# Designing a minibinder against an Actinomycetes peptidase S26 domain-containing protein

The target was a peptidase S26 domain-containing protein from Actinomycetes.

Target sequence: MSGATALAVAGGAGLLWLRRTWLVVDVIGESMAPAFRDGDRVLVRRGRAEALRVGDVIVFGGPLHDDDRPPPGSVRPAMVVKRVAALPGDPMPDAVAAQDGGTTVPSASMVLLGDNADQSVDSRVWGPVRVDGVRGLVVRRIAPRPGREEHGVPARS

Starting binder sequence: MPEIRRVRVELKDPDHTVLASAEVDAVQEGNWLRVEANLDRETGEPLVAYLPLKIRKGGEVAVELDDGRHYRIQALD

In silico complex, binder last:
Amino acid sequence: MSGATALAVAGGAGLLWLRRTWLVVDVIGESMAPAFRDGDRVLVRRGRAEALRVGDVIVFGGPLHDDDRPPPGSVRPAMVVKRVAALPGDPMPDAVAAQDGGTTVPSASMVLLGDNADQSVDSRVWGPVRVDGVRGLVVRRIAPRPGREEHGVPARS
Amino acid sequence: MPEIRRVRVELKDPDHTVLASAEVDAVQEGNWLRVEANLDRETGEPLVAYLPLKIRKGGEVAVELDDGRHYRIQALD
């Protein structure tokens, strides 16, 4: 009994989520509309995306702004869903160029943009971010959460 | 003078249904905008969150809670 119990506890929080290749993640907010809406569920291949391509949709973890960190005791850092707009060596997108001043995306960096520019907090605010912040690759949308169909149906007066 | 920005704060359940909503002032603290809201009637715990100072009008940030609920915070100006 104790051997099996100890193994389950030792493998619980740390090993289980490290070994998961596929995750289902809820989309929060409208920053990726219309491609993804608030409450959509997406299939994510966990891990660092070794072959990122411009246009990939990813889950990015870590500070949303790397100038300062929020005071201790604040809520944990949010993970975000964004699209890769540029990779190392690519031209810096115009939407970001004024922030960074450079013309080329630095090594080990990328530009992340939400598809819904009006509601997205992304590299337009952050500038280029490090590629090692990738937590996974969004592979596809899966079924909407219950009740989402009513929300997504166009209004008819 | 510290910058003051208007924000909407929504508390949502795991099904993304809005449980409570308020509009409050976010006040600049250093390179951040501090948001405080008392929307969680179930626990009574206030939200204290920090947004990027450069957040644009319409920009939104999410804050995940340990119980599967989340806040959505959107800059209104």
């Amino acid at each position: 009994m104790s051997g099996a119990t100890a193994l389950a506890v030792a493998g619980g929080a740390g090993l289980l989520w490290l070994r998961r290749t596929w995750l289902v993640v809820d989309v929060i907010g409208e920053s990726m509309a219309p491609a993804f809406r608030d409450g959509d569920r997406v299939l994510v291949r966990r891990g660092r995306a070794e072959a990122l391509r411009v246009g990939d949709v990813i889950v990015f973890g870590g500070p949303l702004h790397d100038d300062d960190r929020p005071p201790p005791g604040s809520v944990r850092p949010a993970m975000v869903v964004k699209r890769v707009a540029a990779l190392p060596g690519d031209p810096m997108p115009d939407a970001v160029a004024a922030q960074d001043g450079g013309t080329t995306v630095p090594s080990a960096s990328m530009v992340l943009l939400g598809d819904n520019a009006d509601q997205s907090v992304d590299s337009r605010v952050w500038g280029p971010v490090r590629v090692d912040g990738v937590r996974g690759l969004v592979v596809r949308r899966i079924a909407p959460r219950p009740g989402r169909e009513e929300h997504g149906v166009p209004a008819r007066s | 003078m510290p910058e003051i920005r208007r924000v909407r704060v929504e508390l949502k359940d795991p099904d993304h249904t809005v449980l409570a909503s308020a509009e409050v002032d976010a006040v600049q603290e250093g390179n951040w905008l501090r948001v405080e809201a008392n929307l969680d009637r179930e626990t009574g715990e206030p939200l204290v969150a920090y947004l990027p100072l450069k957040i644009r009008k319409g920009g939104e940030v999410a804050v995940e809670l340990d119980d599967g609920r989340h806040y959505r915070i959107q800059a209104l100006d």

All structures and binding changes here came from a computational model, not from measurement.

## 1. His16Asp

The first candidate changed a binder loop histidine that lay against target Ile28, Asp38 and Gly39 and hydrogen-bonded to Asp38. With aspartate there, predicted affinity was far lower, and the start remained the working design. No reliable binding pose emerged. Losing the ring's fit was the likely cause, perhaps compounded by a negative charge beside target Asp38.

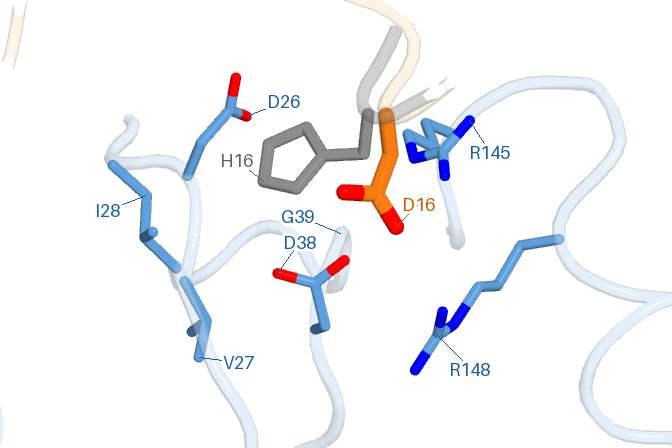
His16Asp overlaid on the earlier pose, with the old side chain gray, the new one orange, and target residues, including Ile28, Asp38 and Gly39, blue. The close-ups each come from a single predicted structure, whose polar contacts are dashed; the description keeps to bonds found in a majority of the models.

## 2. Gly59Gln/His70Tyr

Gly59, in the binder's fifth strand, grazed target Asp118, Gln119 and Val121, while His70 in its sixth strand rested on target Ile28. Enlarging both was predicted to destabilize the complex severely, and neither change was kept. The binder could not be placed with confidence. Either side chain might have crowded the interface, but their effects could not be separated.

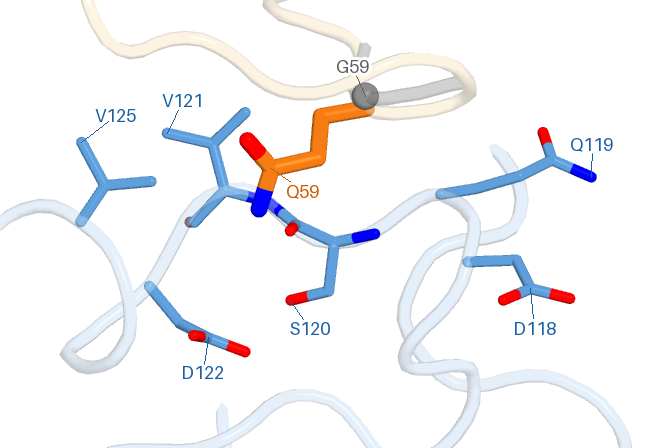
Gly59Gln overlaid on the earlier pose, near target Asp118, Gln119 and Val121.

## 3. His16Asn

Neutral asparagine replaced binder His16, the partner of target Ile28, Asp38 and Gly39. Predicted affinity was much lower, so histidine stayed. The model found no dependable pose. Because asparagine can hydrogen-bond and carries no charge, repulsion alone seemed insufficient to explain this position's sensitivity. The ring's shape probably mattered.

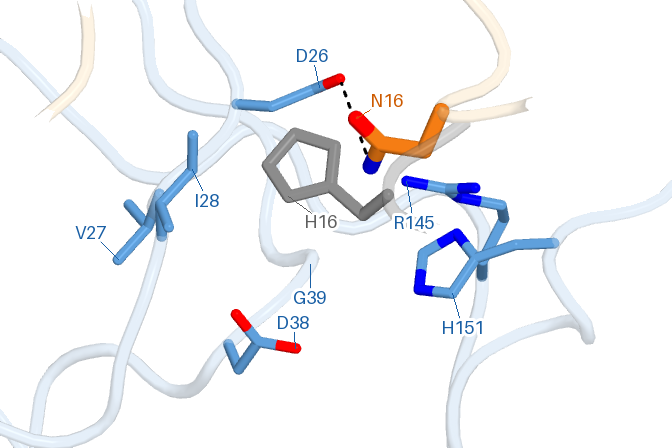
His16Asn near target Ile28, Asp38 and Gly39.

## 4. Asp66Phe

Binder Asp66, a loop residue salt-bridged to target Arg76, became phenylalanine. The change was predicted to destabilize the complex greatly and was dropped. The bound arrangement became uncertain, plausibly because phenylalanine removed the charge pairing and put a bulky hydrophobic ring at a polar site.

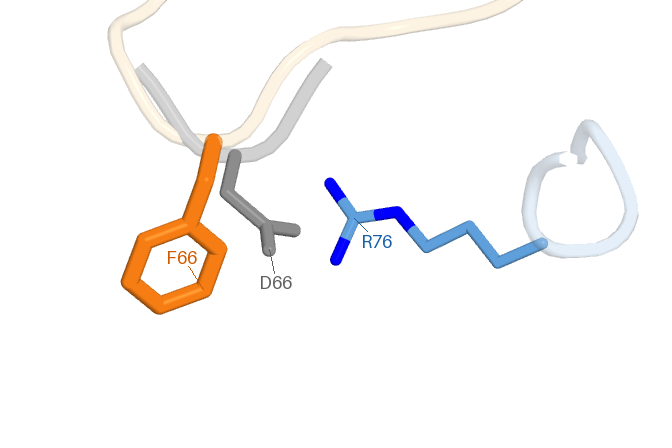
Asp66Phe overlaid on the earlier pose, beside target Arg76.

## 5. Glu60His

Glu60, in the binder's fifth strand, touched target Gly29 and Gln119, hydrogen-bonded to the backbone of target Glu30 and Ser31, and paired its own backbone with that of Gln119. Histidine gave far lower predicted affinity and was rejected. No convincing pose remained. A carboxylate on a flexible arm suits the backbone NH groups of a loop, and a histidine ring probably could not reproduce that geometry.

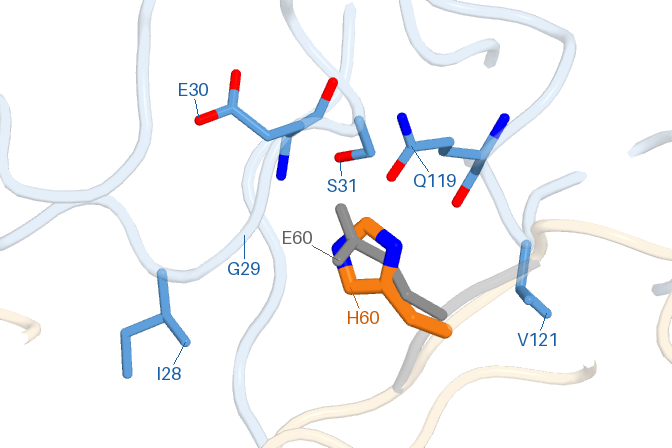
Glu60His overlaid on the earlier pose, near target Gly29, Glu30, Ser31 and Gln119.

## 6. Thr17Trp

This candidate put tryptophan at binder Thr17, a loop position with no persistent target contact. It was predicted to destabilize the complex strongly, and threonine was retained. The model gave no trustworthy pose, and the contacts did not explain why. The large ring may have disturbed the loop carrying binder His16.

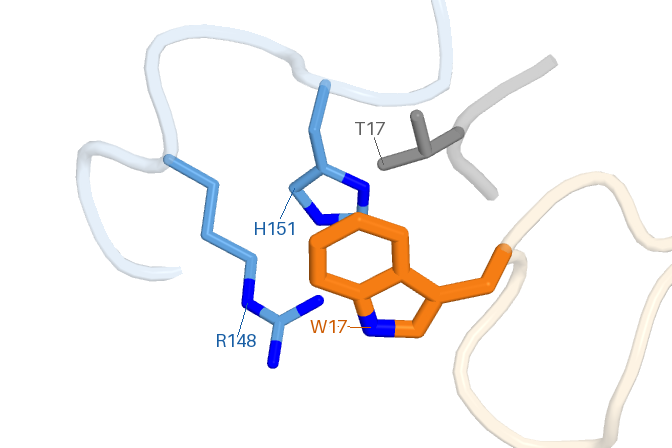
Thr17Trp with target Arg148 and His151.

## 7. Gly59Asn

Asparagine replaced binder Gly59, which only brushed target Asp118, Gln119 and Val121. Predicted affinity was higher, and this candidate became the working design. Asn59 lay against target Val121 and hydrogen-bonded to the backbone of target Asp118 through both its backbone and its side chain. Elsewhere, binder Trp32 gained contact with target Pro71. In this background, the short amide may have helped secure the target loop.

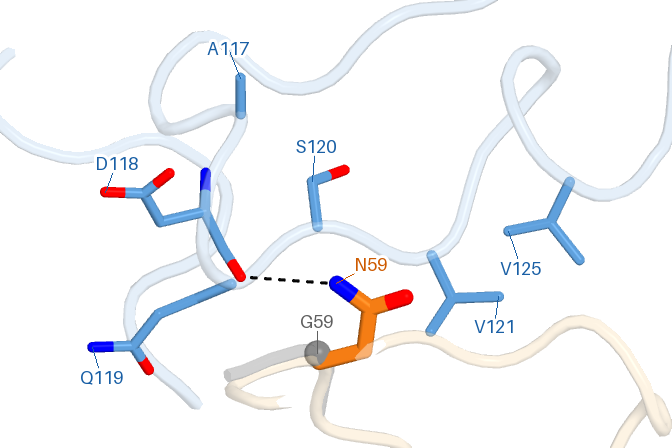
Gly59Asn near target Asp118, Gln119 and Val121.

## 8. Arg56Met/Gly58Lys

The binder's loop residue Arg56 hydrogen-bonded to the backbone of target Ala117 and lay against the like-charged target Arg124. Binder Gly58, in the fifth strand, skimmed target Asp118 and Gln119. Together, methionine and lysine were predicted to destabilize the complex sharply, and both were discarded. No pose was well defined. Any relief of repulsion may have been outweighed by the lost hydrogen bond or the added bulk at position 58.

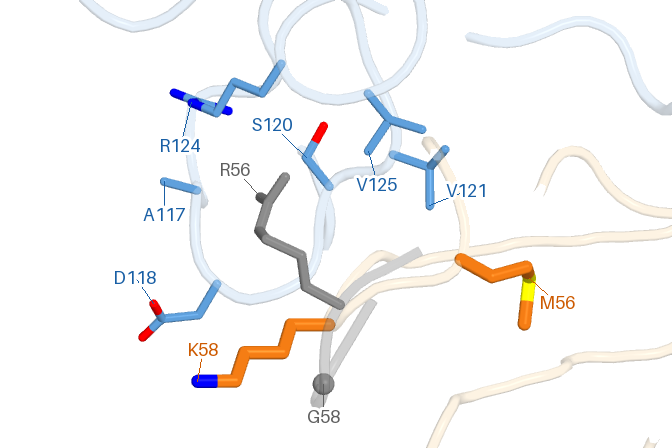
Arg56Met/Gly58Lys overlaid on the earlier pose, near target Ala117, Asp118 and Arg124.

## 9. Val63Met

Val63, in the binder's fifth strand, rested against target Val75. Changing it to methionine was predicted to stabilize the complex, and Met63 joined Asn59 in the working design. Methionine kept the Val75 contact and also reached target Pro77. Its longer, flexible side chain probably covered more of the nonpolar surface on this proline-rich target loop.

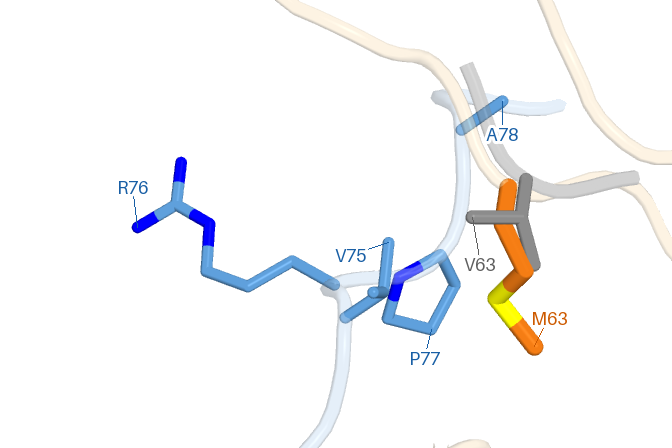
Val63Met beside target Val75, Arg76, Pro77 and Ala78.

## 10. Gly58Trp

Binder Gly58, in marginal contact with target Asp118 and Gln119, became tryptophan. This candidate had much lower predicted affinity and was set aside. Its position on the target was unresolved. The site may have lacked room for a large side chain or needed glycine's backbone freedom, and either reading also fitted candidate 8.

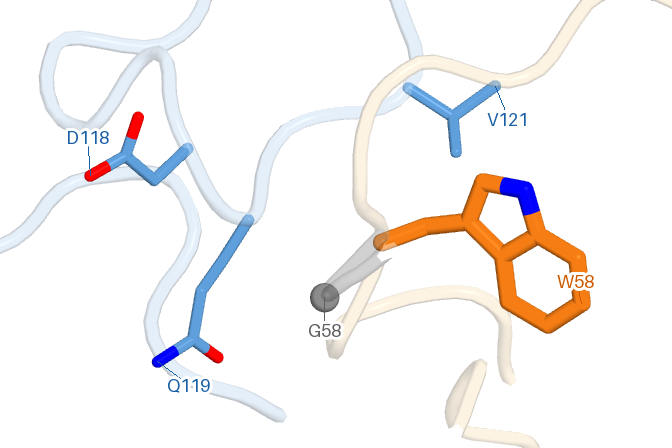
Gly58Trp overlaid on the earlier pose, near target Asp118, Gln119 and Val121.

## 11. Arg72Gln

Arg72, in the binder's sixth strand, had hydrogen-bonded to target Gln119 at the start but only grazed it in the working design. Glutamine was predicted to destabilize the complex substantially, so arginine stayed. The model did not settle on a pose. So light a contact did not explain the loss, although arginine's charge or reach may have mattered.

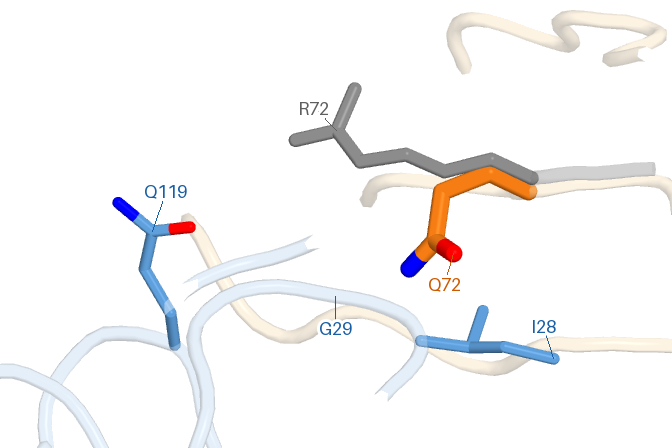
Arg72Gln near target Ile28, Gly29 and Gln119.

## 12. Thr17Glu/Arg72Gln

Glutamate replaced binder Thr17, which had no lasting target contact, and glutamine replaced binder Arg72 at the edge of target Gln119. Predicted affinity was far lower than for the working design, which was retained. No reliable pose was found. Arg72Gln alone had been enough for such a loss, so the result showed only that Thr17Glu did not rescue it.

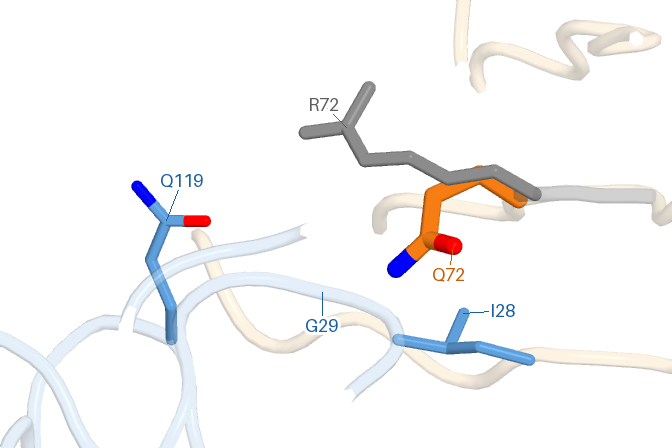
The Arg72Gln change of this pair, with target Ile28, Gly29 and Gln119.

## 13. Ala75Leu

Ala75, in the binder's sixth strand, made no consistent contact with the target. Leucine left predicted affinity essentially unchanged and was not adopted in this round. It made no consistent contact either, but others shifted. Binder Arg72 gained contact with target Ile28 and a salt bridge to target Asp38, while binder Lys12 lost its bridge to that aspartate. Binder Asn59 lost a hydrogen bond to the target Asp118 backbone, and binder Glu60 lost contact with target Gly29. These gains and losses may have cancelled.

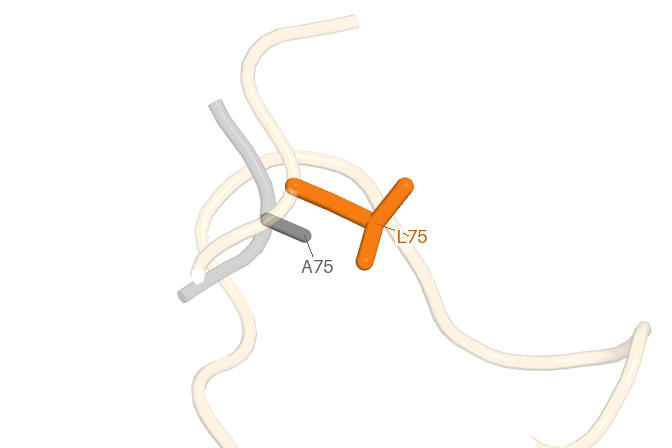
Ala75Leu, with no target residue near enough to be drawn.

## 14. Asn59Gly/Ala75Leu

Binder Asn59, which touched target Val121 and hydrogen-bonded to the target Asp118 backbone, reverted to glycine, while the noncontacting binder Ala75 became leucine. The pair was predicted to stabilize the complex and entered the working design alongside Met63. Gly59 only brushed target Asp118, Gln119 and Val121, and Leu75 had no steady partner, so the contacts did not explain the gain. Leucine alone had been neutral, which pointed to the reversion or the combination. Given candidate 7, the preference at position 59 apparently depended on the rest of the binder.

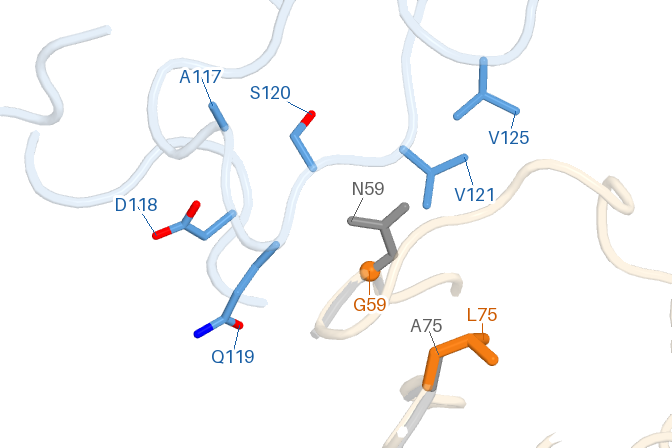
Asn59Gly/Ala75Leu, with target Asp118, Gln119 and Val121.

## 15. His70Phe

Phenylalanine took the place of binder His70, which leaned on target Ile28. Predicted affinity was about the same, and the working design kept histidine. Phe70 also lay against Ile28, suggesting that either ring could cover this hydrophobic side chain. That tolerance cast some suspicion on Gly59Gln in candidate 2, though tyrosine was never tested alone.

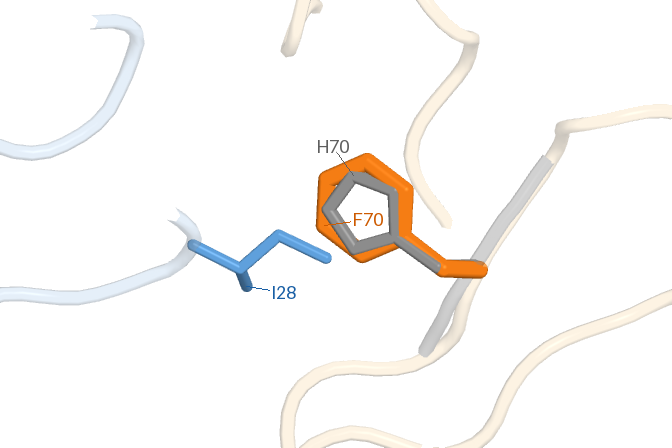
His70Phe beside target Ile28.

## 16. Ala49Val

Ala49, in the binder's fourth strand, lightly touched target Ser74. Valine was predicted to destabilize the complex and was not carried forward. It grazed target Val75, while binder Val48 lost its backbone hydrogen bond to that residue. Binder Tyr50 also lost contact with target Ser74, and binder Trp32 with target Pro71. The branched side chain probably nudged the target loop out of place.

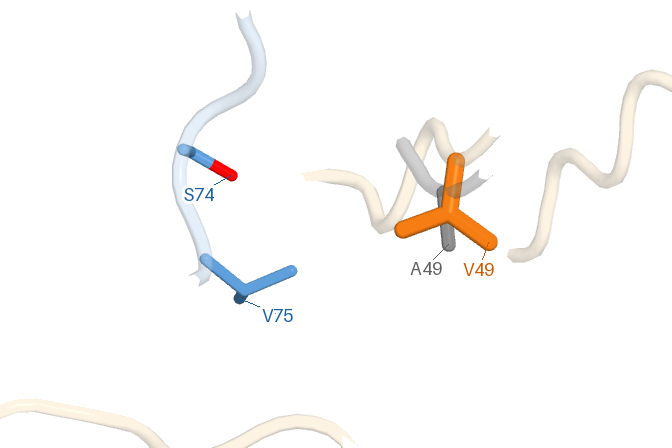
Ala49Val near target Ser74 and Val75.

## 17. Arg72Asn

Binder Arg72, still in faint contact with target Gln119, was shortened to asparagine. The result was a far lower predicted affinity, and the working design stood. There was no dependable pose to inspect. As with glutamine, a neutral amide did not substitute for arginine, hinting at a role for length or positive charge that the direct contacts did not reveal.

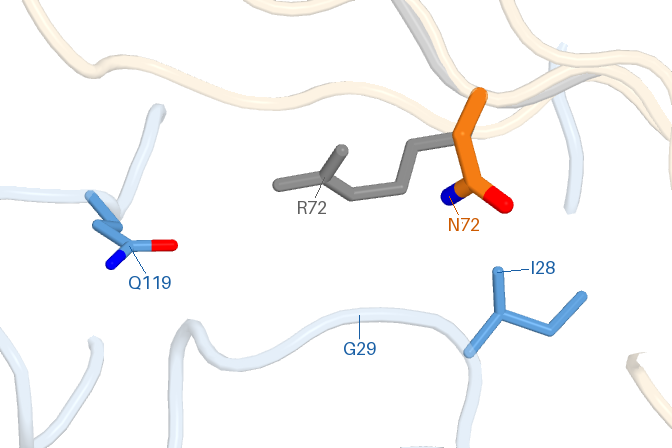
Arg72Asn overlaid on the earlier pose, near target Ile28, Gly29 and Gln119.

## 18. His16Arg

Arginine replaced binder His16 at its site against target Ile28, Asp38 and Gly39. The change was predicted to destabilize the complex heavily and was rejected. Although arginine could in principle pair with target Asp38, no credible pose emerged. Acidic, neutral and basic replacements had all fared poorly, suggesting that the site favored histidine's compact, hydrogen-bonding ring.

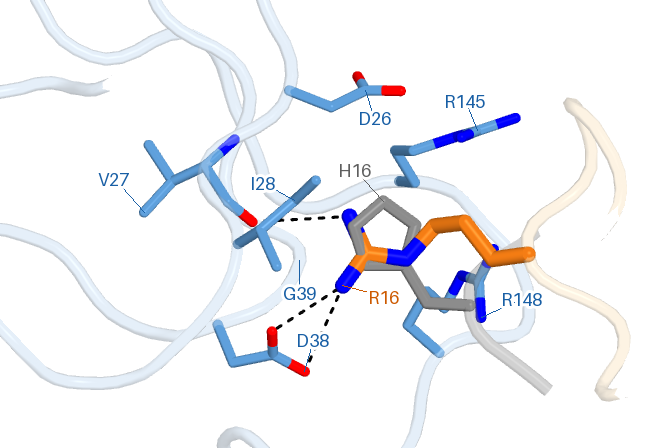
His16Arg near target Ile28, Asp38 and Gly39.

## 19. Trp32Gln/Glu64Lys

Trp32, in the binder's third strand, lay across target Arg69, Pro70 and Pro71. Glu64, in its fifth strand, touched target Arg76 and Ala78, holding Arg76 through a salt bridge and a backbone hydrogen bond. With glutamine and lysine in their places, predicted affinity was lower, and neither was kept. Gln32 only skimmed target Pro71, and Lys64 retained just the contact with target Ala78. Lost aromatic packing, the charge reversal beside target Arg76, or both could have been responsible.

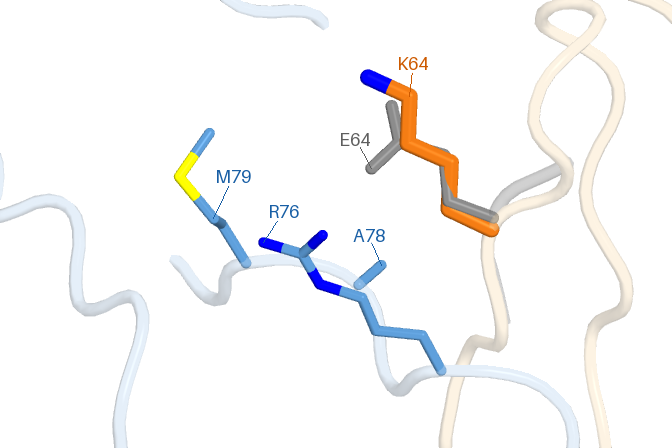
Glu64Lys near target Arg76, Ala78 and Met79.

## The resulting design

Candidate 14 was the best overall, with far higher predicted affinity than the start. Because position 59 had returned to glycine, its net changes were Val63Met/Ala75Leu.

Final binder sequence: MPEIRRVRVELKDPDHTVLASAEVDAVQEGNWLRVEANLDRETGEPLVAYLPLKIRKGGEVAMELDDGRHYRIQLLD

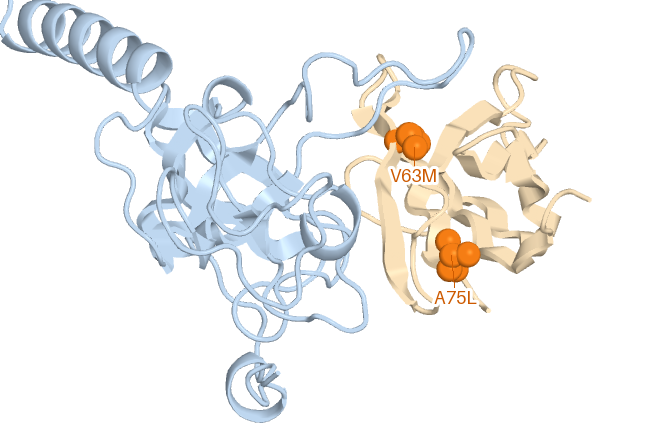
The final complex, with the target pale blue, the binder pale orange and the side chains that differ from the start as orange spheres.

## What this target wants from a binder

The predictions favored binder strands that paired with the backbone of target loops: binder Val48 with target Val75, and binder Glu60, Ala62 and Glu64 with target Gln119, Ala78 and Arg76, respectively. Among polar side chains, they favored histidine at binder position 16 against target Asp38, glutamate at 60 for the backbone of target Glu30 and Ser31, and aspartate at 66 for target Arg76. Binder Glu64 and Lys12 added salt bridges to target Arg76 and Asp38, respectively, though neither was changed alone. Arginine was preferred at binder position 72 despite its sparse contacts.

For packing, the predictions favored methionine at binder position 63 against target Val75 and Pro77, and accepted histidine or phenylalanine at 70 against target Ile28. Binder Trp32 and Tyr50 covered the proline-rich target loop, while binder Pro52, Ile55 and Val61 met the patch formed by target Val121 and Val125. Binder position 59 suited glycine or asparagine, depending on context, and leucine at 75 had no demonstrated benefit alone.

The predictions argued against replacing binder His16, Glu60, Asp66 or Arg72, and against adding bulk at binder Thr17, Ala49 or Gly58, where little or no target contact did not mean that a larger residue would be tolerated.